# Mutating an antibody Fv against a transposase

The target is a transposase from Pseudomonadota, possibly a single domain of it: MDYFQGVVAEYLRADRSMFVNPEILLQLDEGVGPKKGRFWYCDLMAVSFRERSVYLCEVTYSTSASALIKRLGSWRTHWPELKTAICRDCNIASDWPILPWVFLPETHKAVYDRKLLALGLSKHSGMPAPRFTALEGVVPWKYRTWDRVSEAHKSHSP

The starting binder is an antibody Fv: VH: QVQLQESGPGLVKPSETLSLTCTVSGFSVSDYFLSWIRQPPGKGLEWIGYILHATTTSFHSPLKSRVTISVDTSKNQFSLKLSSVTAADTAVYYCAKYEAVELDDDDYTLKAGYWGQGTLVTVSS VL: DIQMTQSPSSLSASVGDRVTITCRASENIGNYLAWYQQKQGKAPKLLLYAGTNLADGVPSRFSGSGSGTDYTLTISSLQPEDFATYFCQHAYSTAFTFGQGTKLEIK

Here is the predicted structure of the unmutated complex.
Amino acid sequence: MDYFQGVVAEYLRADRSMFVNPEILLQLDEGVGPKKGRFWYCDLMAVSFRERSVYLCEVTYSTSASALIKRLGSWRTHWPELKTAICRDCNIASDWPILPWVFLPETHKAVYDRKLLALGLSKHSGMPAPRFTALEGVVPWKYRTWDRVSEAHKSHSP
Amino acid sequence: QVQLQESGPGLVKPSETLSLTCTVSGFSVSDYFLSWIRQPPGKGLEWIGYILHATTTSFHSPLKSRVTISVDTSKNQFSLKLSSVTAADTAVYYCAKYEAVELDDDDYTLKAGYWGQGTLVTVSS
Amino acid sequence: DIQMTQSPSSLSASVGDRVTITCRASENIGNYLAWYQQKQGKAPKLLLYAGTNLADGVPSRFSGSGSGTDYTLTISSLQPEDFATYFCQHAYSTAFTFGQGTKLEIK
């Protein structure tokens, strides 16, 4: 887990109902042998018991966001299978929403947003549009612990 | 066929909230870059903000504290709210749809290819 | 936000003239520039995107050039329907700032 993933993990854990599993294997097929093109190591999986929701968190500081967009495209293509695999392997109730959540610098947001539009999410599975949080906003002096509502509501604290 | 149409009150009192709705057809509001742009009488265009995929927003810095853009997917509409208005907010308000266009080597630009007809909002006491 | 400065702010020309309008950005915006035409009482219409690419249905007398911070719109032989106000816009950052406009009038 790199430095920025660590910063995001601490940001997520500031909500005490949030359980975070770093570098988790997402594998479409059952068993011990992941198949090429059918598995991913997610940067952080966050499970919110308060919200009854699972967040697939991806953290990048890349100026091009190319690897992130490629991953989102792969998840879009396999979304129903991916949801099934997560519920199967993590014992998550099938009616809990699973949502992508991306963390990148505000200065790279324009590149990401353009590429996300070109990706065309709505033409395929039911993959929700990824939530965005700027890395500049997840430093400790930008959020409160304890009484904070999760980032899912785009609110750090009142 | 892609169409956008602005609607809302043409007159707003100072200090109140300006509220406009853009009704779209030919595409889903949750799929695209959708933007509000305004033009004070006799002046140039001012970009207000965008919403992408009904979730991600960005705003013109001077307006950011007063602007909300939101989506109603069931009505295929997106809306602008501008709080604490003054006479300086008198303008024709446009909604627009941006599209991604591939340049070279996994690089993209945006273009506002579709615009509504515009609606005049006057702020007057 | 990135500032866009157009010049001239207004211009008088005759049918058949070659017209040049410039747009300067306060920082490098790459190829993320578009040009719009707006006729009196109408919504803006896209002319060019990516600095040089013609939008669908735009006549070939319109062309764009430039890079970095300096961009130019050229109309090679002005037609009666080209009298309008022209705007540049960048989409380089998350704030899609417009230039202040250039009004093109018939002489």
């Amino acid at each position: 887990m790199d430095y920025f993933q660590g910063v995001v993990a601490e940001y997520l854990r500031a909500d005490r109902s949030m359980f975070v599993n770093p570098e988790i294997l997402l594998q479409l097929d059952e068993g011990v042998g992941p198949k090429k093109g059918r598995f991913w190591y997610c940067d952080l999986m966050a499970v919110s018991f308060r919200e009854r929701s699972v967040y697939l968190c991806e953290v990048t500081y890349s100026t091009s966001a190319s690897a992130l967009i490629k991953r989102l495209g792969s998840w879009r293509t396999h979304w129903p299978e991916l949801k099934t695999a997560i519920c199967r392997d993590c014992n998550i109730a099938s009616d809990w929403p699973i949502l992508p959540w991306v963390f990148l610098p505000e200065t790279h947001k324009a590149v990401y947003d353009r590429k996300l539009l070109a990706l065309g999410l709505s033409k395929h599975s039911g993959m929700p549009a990824p939530r965005f949080t700027a890395l500049e906003g997840v430093v400790p002096w930008k959020y409160r612990t304890w009484d904070r509502v999760s980032e899912a509501h785009k609110s750090h604290s009142p | 066929q892609v169409q956008l149409q602005e609607s809302g009150p043409g007159l707003v009192k100072p200090s109140e909230t300006l509220s406009l709705t853009c009704t779209v057809s030919g595409f889903s509001v949750s799929d695209y870059f959708l933007s509000w742009i305004r033009q004070p009488p006799g002046k140039g265009l001012e970009w207000i903000g965008y919403i992408l995929h009904a979730t991600t927003t960005s705003f013109h810095s001077p307006l950011k504290s007063r602007v909300t853009i939101s989506v109603d997917t069931s009505k295929n509409q997106f809306s602008l709210k501008l709080s604490s208005v003054t006479a300086a907010d008198t303008a024709v308000y446009y909604c627009a749809k941006y599209e991604a266009v591939e340049l070279d080597d996994d690089d993209y630009t945006l273009k506002a290819g579709y615009w509504g007809q515009g609606t005049l909002v006057t702020v007057s006491s | 936000d990135i500032q866009m400065t157009q010049s001239p702010s207004s211009l008088s020309a005759s049918v058949g003239d070659r017209v040049t309008i410039t747009c300067r950005a306060s920082e490098n915006i790459g190829n993320y520039l578009a040009w719009y035409q707006q006729k009196q009482g109408k919504a803006p219409k896209l002319l060019l995107y990516a600095g040089t690419n013609l939008a669908d249905g735009v006549p070939s007398r319109f062309s764009g050039s430039g890079s970095g911070t300096d961009y130019t719109l050229t109309i090679s032989s002005l037609q009666p329907e080209d009298f309008a106000t022209y705007f540049c816009q960048h989409a380089y950052s998350t704030a899609f700032t417009f230039g202040q406009g250039t009004k093109l009038e018939i002489k």

The site is mostly helical. It combines the target's charged Lys109, Asp113, Arg114 and Lys115 with a hydrophobic patch around Leu116, Leu117 and Ala118, bordered by loops.

Binder residues are marked HC (heavy chain) or LC (light chain), and unmarked residues belong to the target. Numbering is sequential along each chain. All structures and binding effects are predicted by computation, and none has been measured. Each round mutates the running best, initially the starting Fv.

## Round 1

Problem: HC Phe33 packs against Asp113 and Leu117, HC Tyr50 hydrogen-bonds to Lys109 and Asp113, and LC Tyr92 has a backbone hydrogen bond with Arg114. What do HC F33V, HC Y50G and LC Y92F do together?

Solution: Predicted binding is reduced, and the set is dropped. The complex cannot be modelled reliably, so the new contacts are unknown. Removing both HC rings plausibly costs packing and hydrogen bonds.

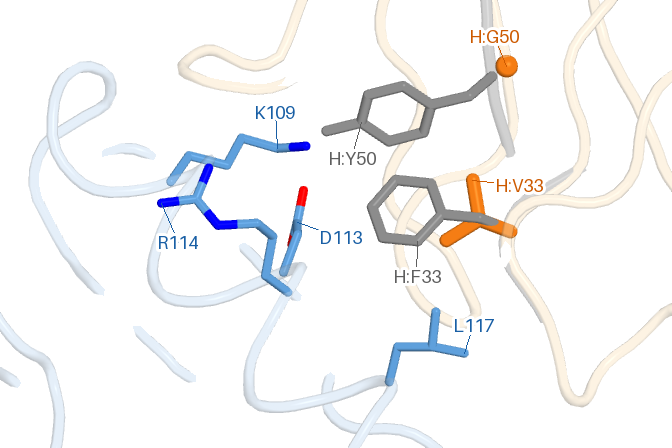
HC F33V and Y50G are overlaid on the earlier pose near Lys109, Asp113 and Leu117, with old side chains gray, new ones orange and target residues blue. Throughout, dashed lines are the polar contacts of just the one model drawn; the text goes by what most predictions agree on, which may be fewer bonds.

## Round 2

Problem: HC Thr56, in CDR-H2, grazes Lys109, Asp113, Pro130 and Phe132. How does HC T56S fare?

Solution: Predicted affinity rises sharply, giving a new running best. HC Ser56 hydrogen-bonds to Lys109, although HC Phe33 stops packing against Asp113. Losing the methyl group may free the hydroxyl to reach the lysine.

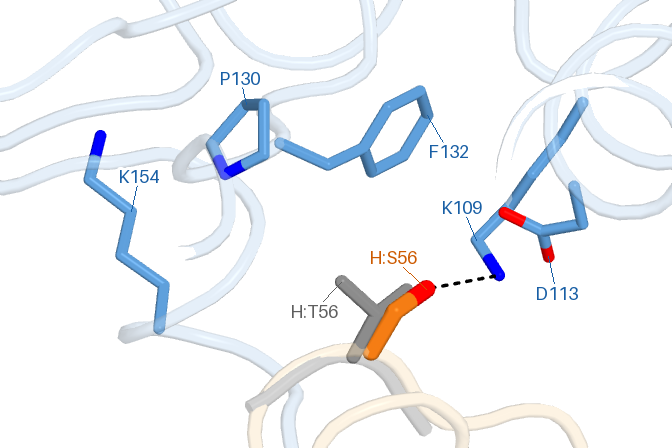
HC T56S is shown with Lys109, Asp113, Pro130 and Phe132.

## Round 3

Problem: HC His53, in CDR-H2, rests on Leu116, Leu121 and Ala129. In CDR-L3, LC Ser93 brushes Ala110 and LC Ala95 has no stable contact. What follows from HC H53F, LC S93T and LC A95S?

Solution: Predicted binding is improved, and all three are kept. HC Phe53 adds Leu117 to the histidine's partners, while the LC contacts stay the same. A nonpolar ring probably suits this leucine-rich patch, but its contribution is not isolated.

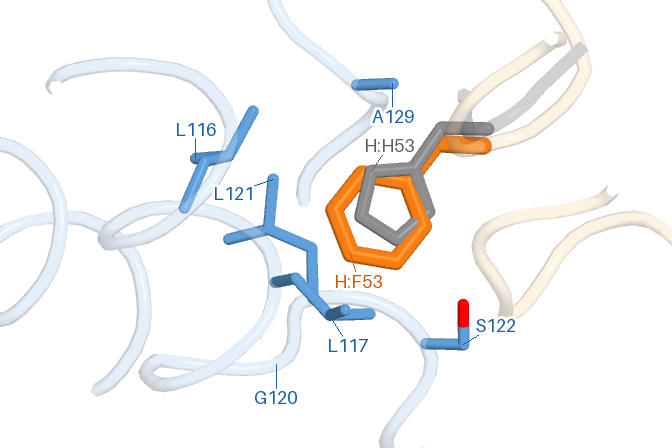
HC H53F is shown with Leu116, Leu117, Leu121 and Ala129.

## Round 4

Problem: LC Thr94, in CDR-L3, lies against Lys109 and Ala110. What does LC T94W do?

Solution: The calculation strongly disfavors it. The tryptophan packs against Thr107 instead. Contacts appear elsewhere, including a salt bridge from HC Lys64 to Glu106, but HC Tyr50 loses its hydrogen bond to Lys109, and HC Asp106 loses its Ser66 hydrogen bond and Lys115 salt bridge. The bulky indole probably shifts the whole interface.

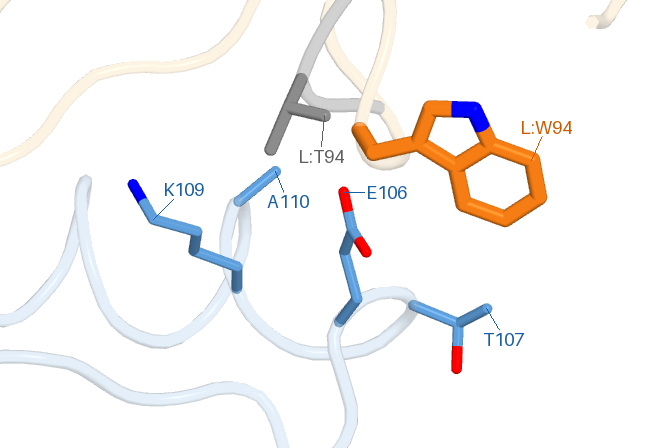
LC T94W appears with Glu106, Thr107, Lys109 and Ala110.

## Round 5

Problem: HC Phe33, in CDR-H1, packs against Leu117. What is the effect of HC F33L?

Solution: The predicted effect is positive, and the mutation joins the running best. Leucine also packs against Leu117, so the contacts alone do not explain the gain.

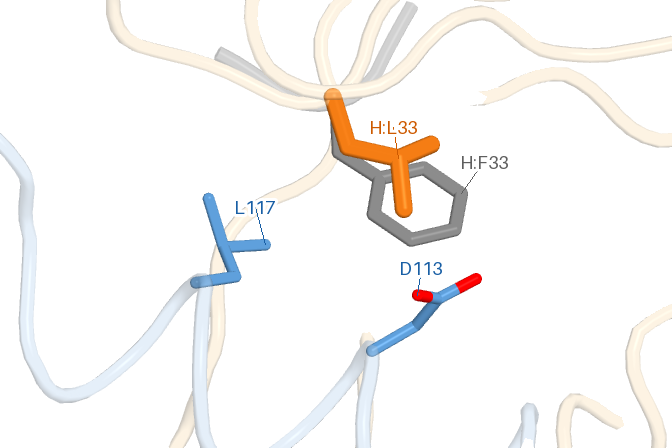
HC F33L appears with Asp113 and Leu117.

## Round 6

Problem: HC Leu110, in CDR-H3, leans on Arg114. What happens with HC L110D?

Solution: Predicted affinity falls steeply. The aspartate only skims Arg114 and Leu117, and HC Asp106 loses its Ser66 hydrogen bond and Lys115 salt bridge. Despite the opposite charges, no salt bridge to Arg114 forms. Nonpolar packing against the arginine seems more useful here.

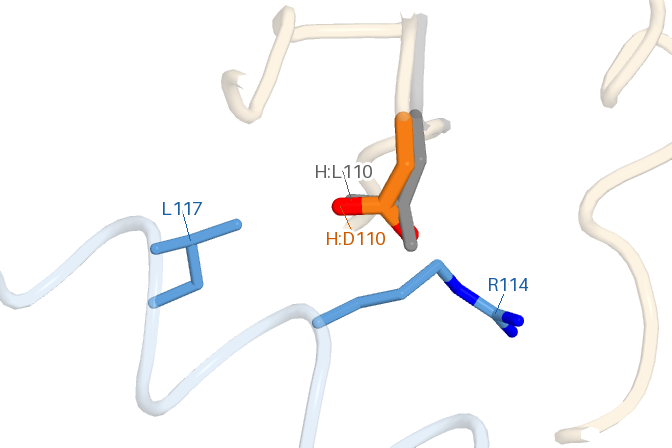
HC L110D is shown with Arg114 and Leu117.

## Round 7

Problem: HC Asp31, in CDR-H1, lightly contacts Leu117, Leu121 and Lys123. How does HC D31N fare?

Solution: Predicted binding is essentially unchanged, and the running best stands. Asparagine still brushes both leucines, and the charge at this peripheral position appears dispensable.

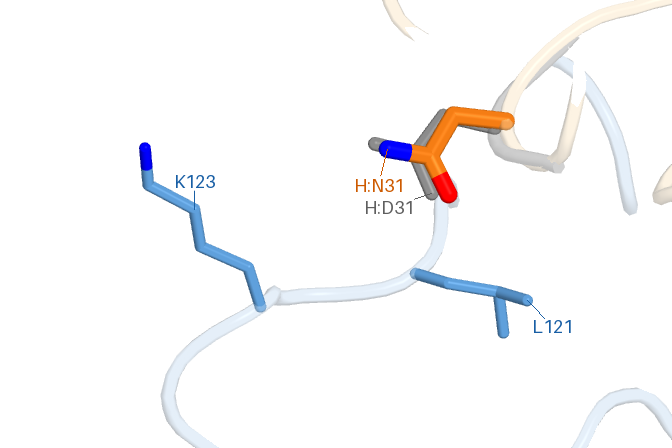
HC D31N is shown with Leu121 and Lys123.

## Round 8

Problem: LC Tyr92, in CDR-L3, has a backbone hydrogen bond with Arg114. What does LC Y92P do?

Solution: It is predicted to be harmful. Proline keeps that bond and some HC contacts are gained, but LC Ala91 loses its backbone bond with Arg114 and LC Thr94 no longer packs against Lys109. Proline's rigid ring may distort the loop.

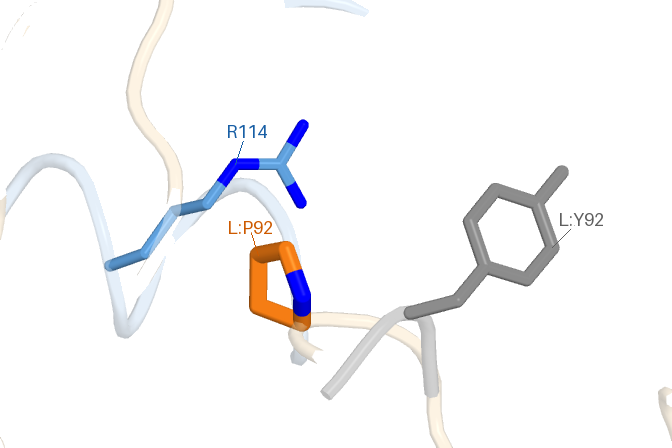
LC Y92P appears with Arg114.

## Round 9

Problem: HC Ser28, in CDR-H1, has no lasting contact, while HC Tyr98 and HC Glu99, in CDR-H3, graze Leu117. What follows from HC S28A, Y98F and E99D?

Solution: The set is predicted to be harmless, but offers no clear gain and is not kept. HC Ala28 brushes Lys123 and the others still graze Leu117, suggesting that these positions contribute little directly.

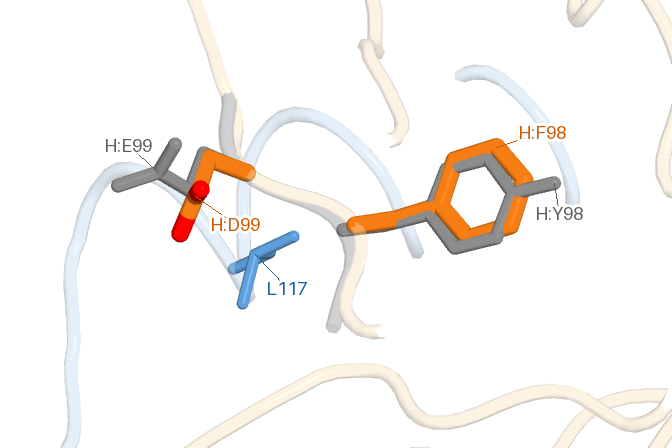
HC Y98F and E99D appear with Leu117.

## Round 10

Problem: LC Tyr92 meets Arg114 through a backbone hydrogen bond. What happens with LC Y92R?

Solution: The predicted effect is about neutral, so tyrosine stays. The backbone bond persists, and LC Tyr32 gains a hydrogen bond to Arg114. A main-chain contact can apparently tolerate even a like-charged side chain.

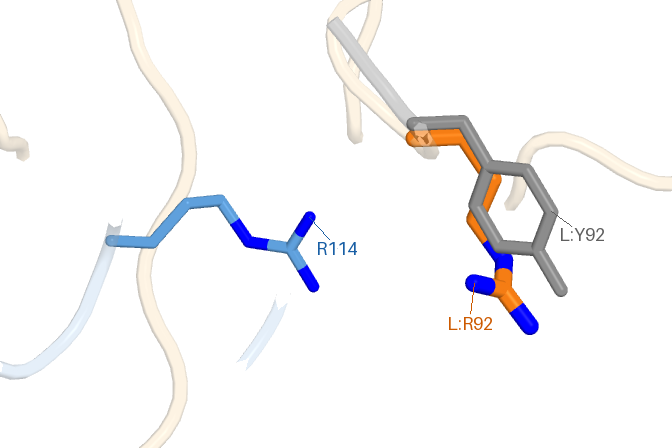
LC Y92R is shown with Arg114.

## Round 11

Problem: HC Tyr50, in CDR-H2, hydrogen-bonds to Asp113. How does HC Y50E fare?

Solution: Predicted binding is greatly reduced. Glutamate puts a negative charge beside Asp113, which likely repels it. HC Ser58 gains a hydrogen bond to Lys109, but HC Asp106 loses its bond to Ser66 and LC Thr94 loses its packing against Lys109 and Ala110.

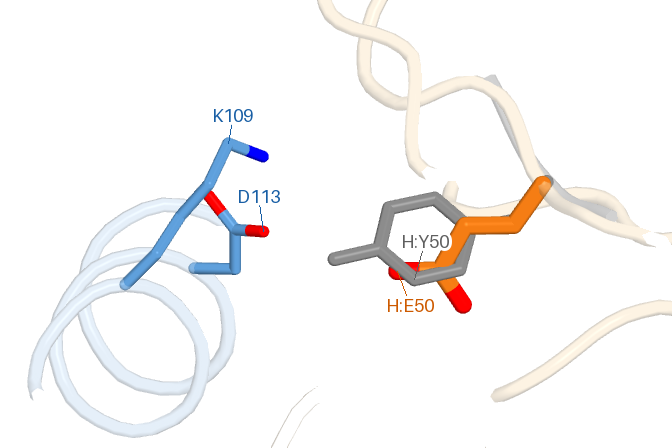
HC Y50E is shown with Lys109 and Asp113.

## Round 12

Problem: HC Tyr32, in CDR-H1, makes glancing contact with Leu117. What does HC Y32F do?

Solution: Predicted affinity holds roughly steady, and the mutation is not adopted. Phenylalanine makes the same faint contact, so the hydroxyl seems unimportant.

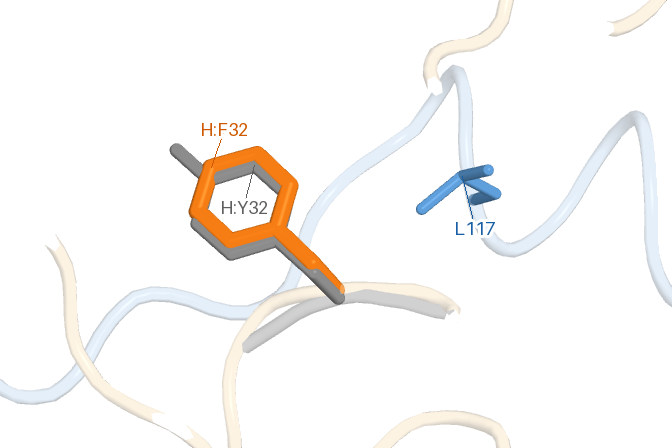
HC Y32F appears with Leu117.

## Round 13

Problem: HC Leu33 packs against Leu117, HC Glu99 grazes it, and HC Ala100, in CDR-H3, sits on Leu117 and Ala118. What follows from HC L33I, E99D and A100V?

Solution: The predicted effect is strongly negative. HC Ile33 and HC Val100 keep the same partners, HC Asp99 has no stable contact, and HC Asp106 loses its backbone hydrogen bond with Lys115. Beta-branched side chains may crowd a close fit, though no single mutation can be blamed.

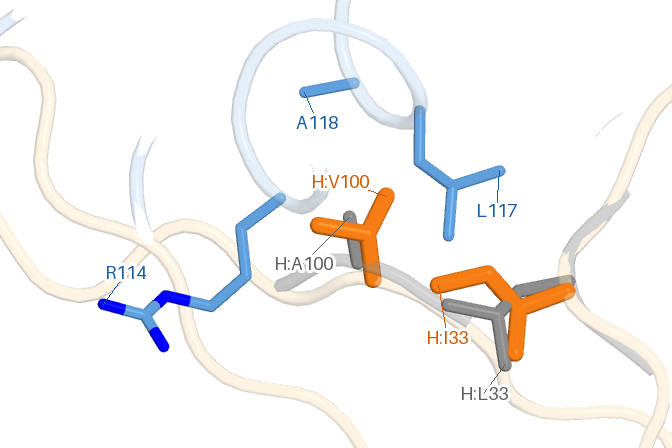
HC A100V and L33I appear with Arg114, Leu117 and Ala118.

## Round 14

Problem: LC Tyr92 has its backbone hydrogen bond with Arg114. What does LC Y92F do alone?

Solution: Predicted binding is about unchanged, and the running best stands. The backbone bond survives. This points to the HC mutations as the cause of round 1's result, although the background has since changed.

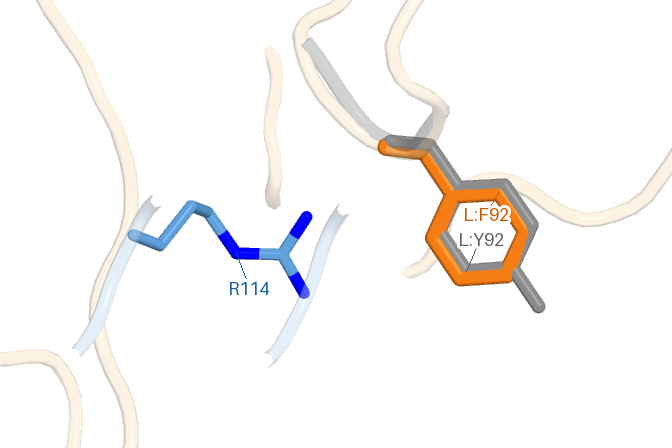
LC Y92F is shown with Arg114.

## Round 15

Problem: LC Tyr32, in CDR-L1, lies against Arg114. How does LC Y32W fare?

Solution: It is disfavored by the calculation. Tryptophan still packs against Arg114, so the contacts give no clear reason. The larger ring may fit less well.

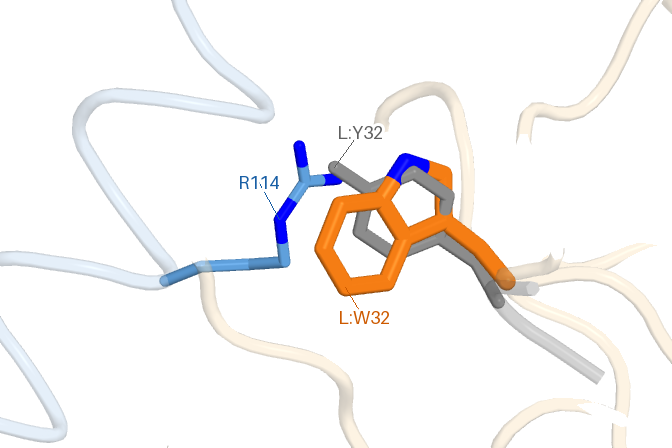
LC Y32W appears with Arg114.

## Round 16

Problem: HC Thr57, in CDR-H2, just reaches Lys109. What happens with HC T57D?

Solution: Predicted affinity falls sharply. The aspartate makes no stable target contact. LC Tyr32 gains a hydrogen bond to Arg114, but HC Asp106 loses its Ser66 hydrogen bond and Lys115 salt bridge. The harm seems indirect, perhaps through a shifted pose.

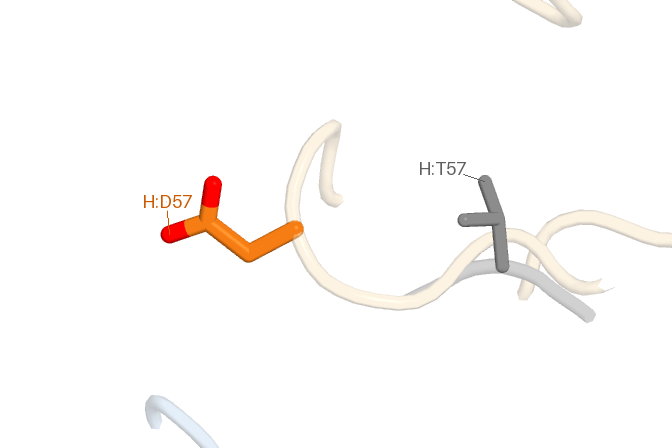
HC T57D is shown with the earlier binder overlaid on the new pose and no target residue near enough to draw.

## Round 17

Problem: HC Asp31 skims Leu117, Leu121 and Lys123, HC Thr57 grazes Lys109, and LC Ala91, in CDR-L3, has a backbone hydrogen bond with Arg114. What do HC D31V, HC T57E and LC A91D do together?

Solution: Predicted binding is reduced. All three positions keep their contacts, leaving the loss unexplained. Neither new acid forms a salt bridge, so they may shed water without compensation.

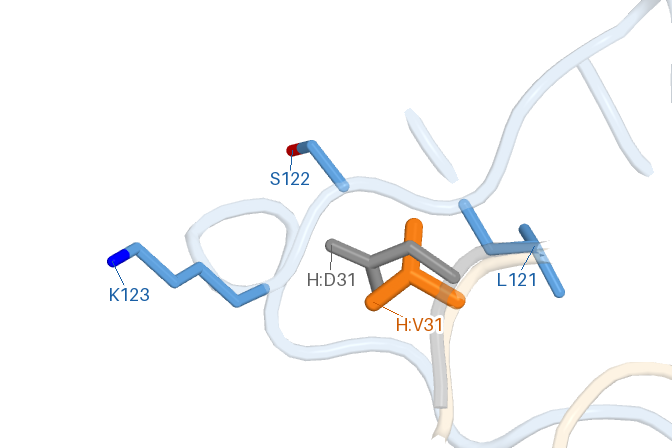
HC D31V is shown with Leu121, Ser122 and Lys123.

## What the predictions favor

The overall best is the design from round 5, carrying HC F33L, H53F and T56S with LC S93T and A95S. Its predicted binding is greatly improved over the start, and its interface is modelled with confidence.

Its sequence is: VH: QVQLQESGPGLVKPSETLSLTCTVSGFSVSDYLLSWIRQPPGKGLEWIGYILFATSTSFHSPLKSRVTISVDTSKNQFSLKLSSVTAADTAVYYCAKYEAVELDDDDYTLKAGYWGQGTLVTVSS VL: DIQMTQSPSSLSASVGDRVTITCRASENIGNYLAWYQQKQGKAPKLLLYAGTNLADGVPSRFSGSGSGTDYTLTISSLQPEDFATYFCQHAYTTSFTFGQGTKLEIK

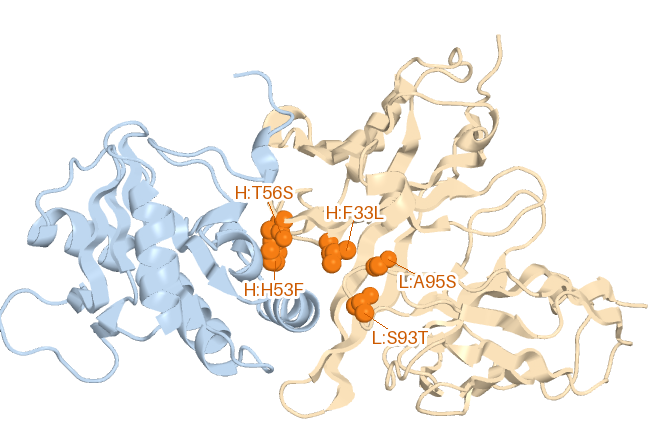
The final complex shows the target in pale blue, the binder in pale orange and the mutated side chains as orange spheres.

At the hydrophobic patch around Leu117, the predictions favor closely fitting nonpolar side chains: HC Leu33, HC Leu52, HC Phe53 and HC Ala100. Beside it, they favor neutral hydroxyls, with HC Ser56 bonding to Lys109 and HC Tyr50 to Asp113, and the compact LC Thr94 against Lys109 and Ala110.

Arg114 is held by packing from HC Leu110 and LC Tyr32, and by backbone hydrogen bonds with HC Tyr108, LC Ala91 and LC Tyr92. The last position also accepts phenylalanine or arginine. The acidic HC Asp106 engages Ser66 and Lys115, and every large predicted loss comes with the breaking of at least one of its bonds.

The predictions disfavor acids at HC positions 50, 57 and 110, tryptophan at LC positions 32 and 94, and proline at LC position 92. They also disfavor the combinations that strip the rings from HC positions 33 and 50 or add beta-branching at HC positions 33 and 100.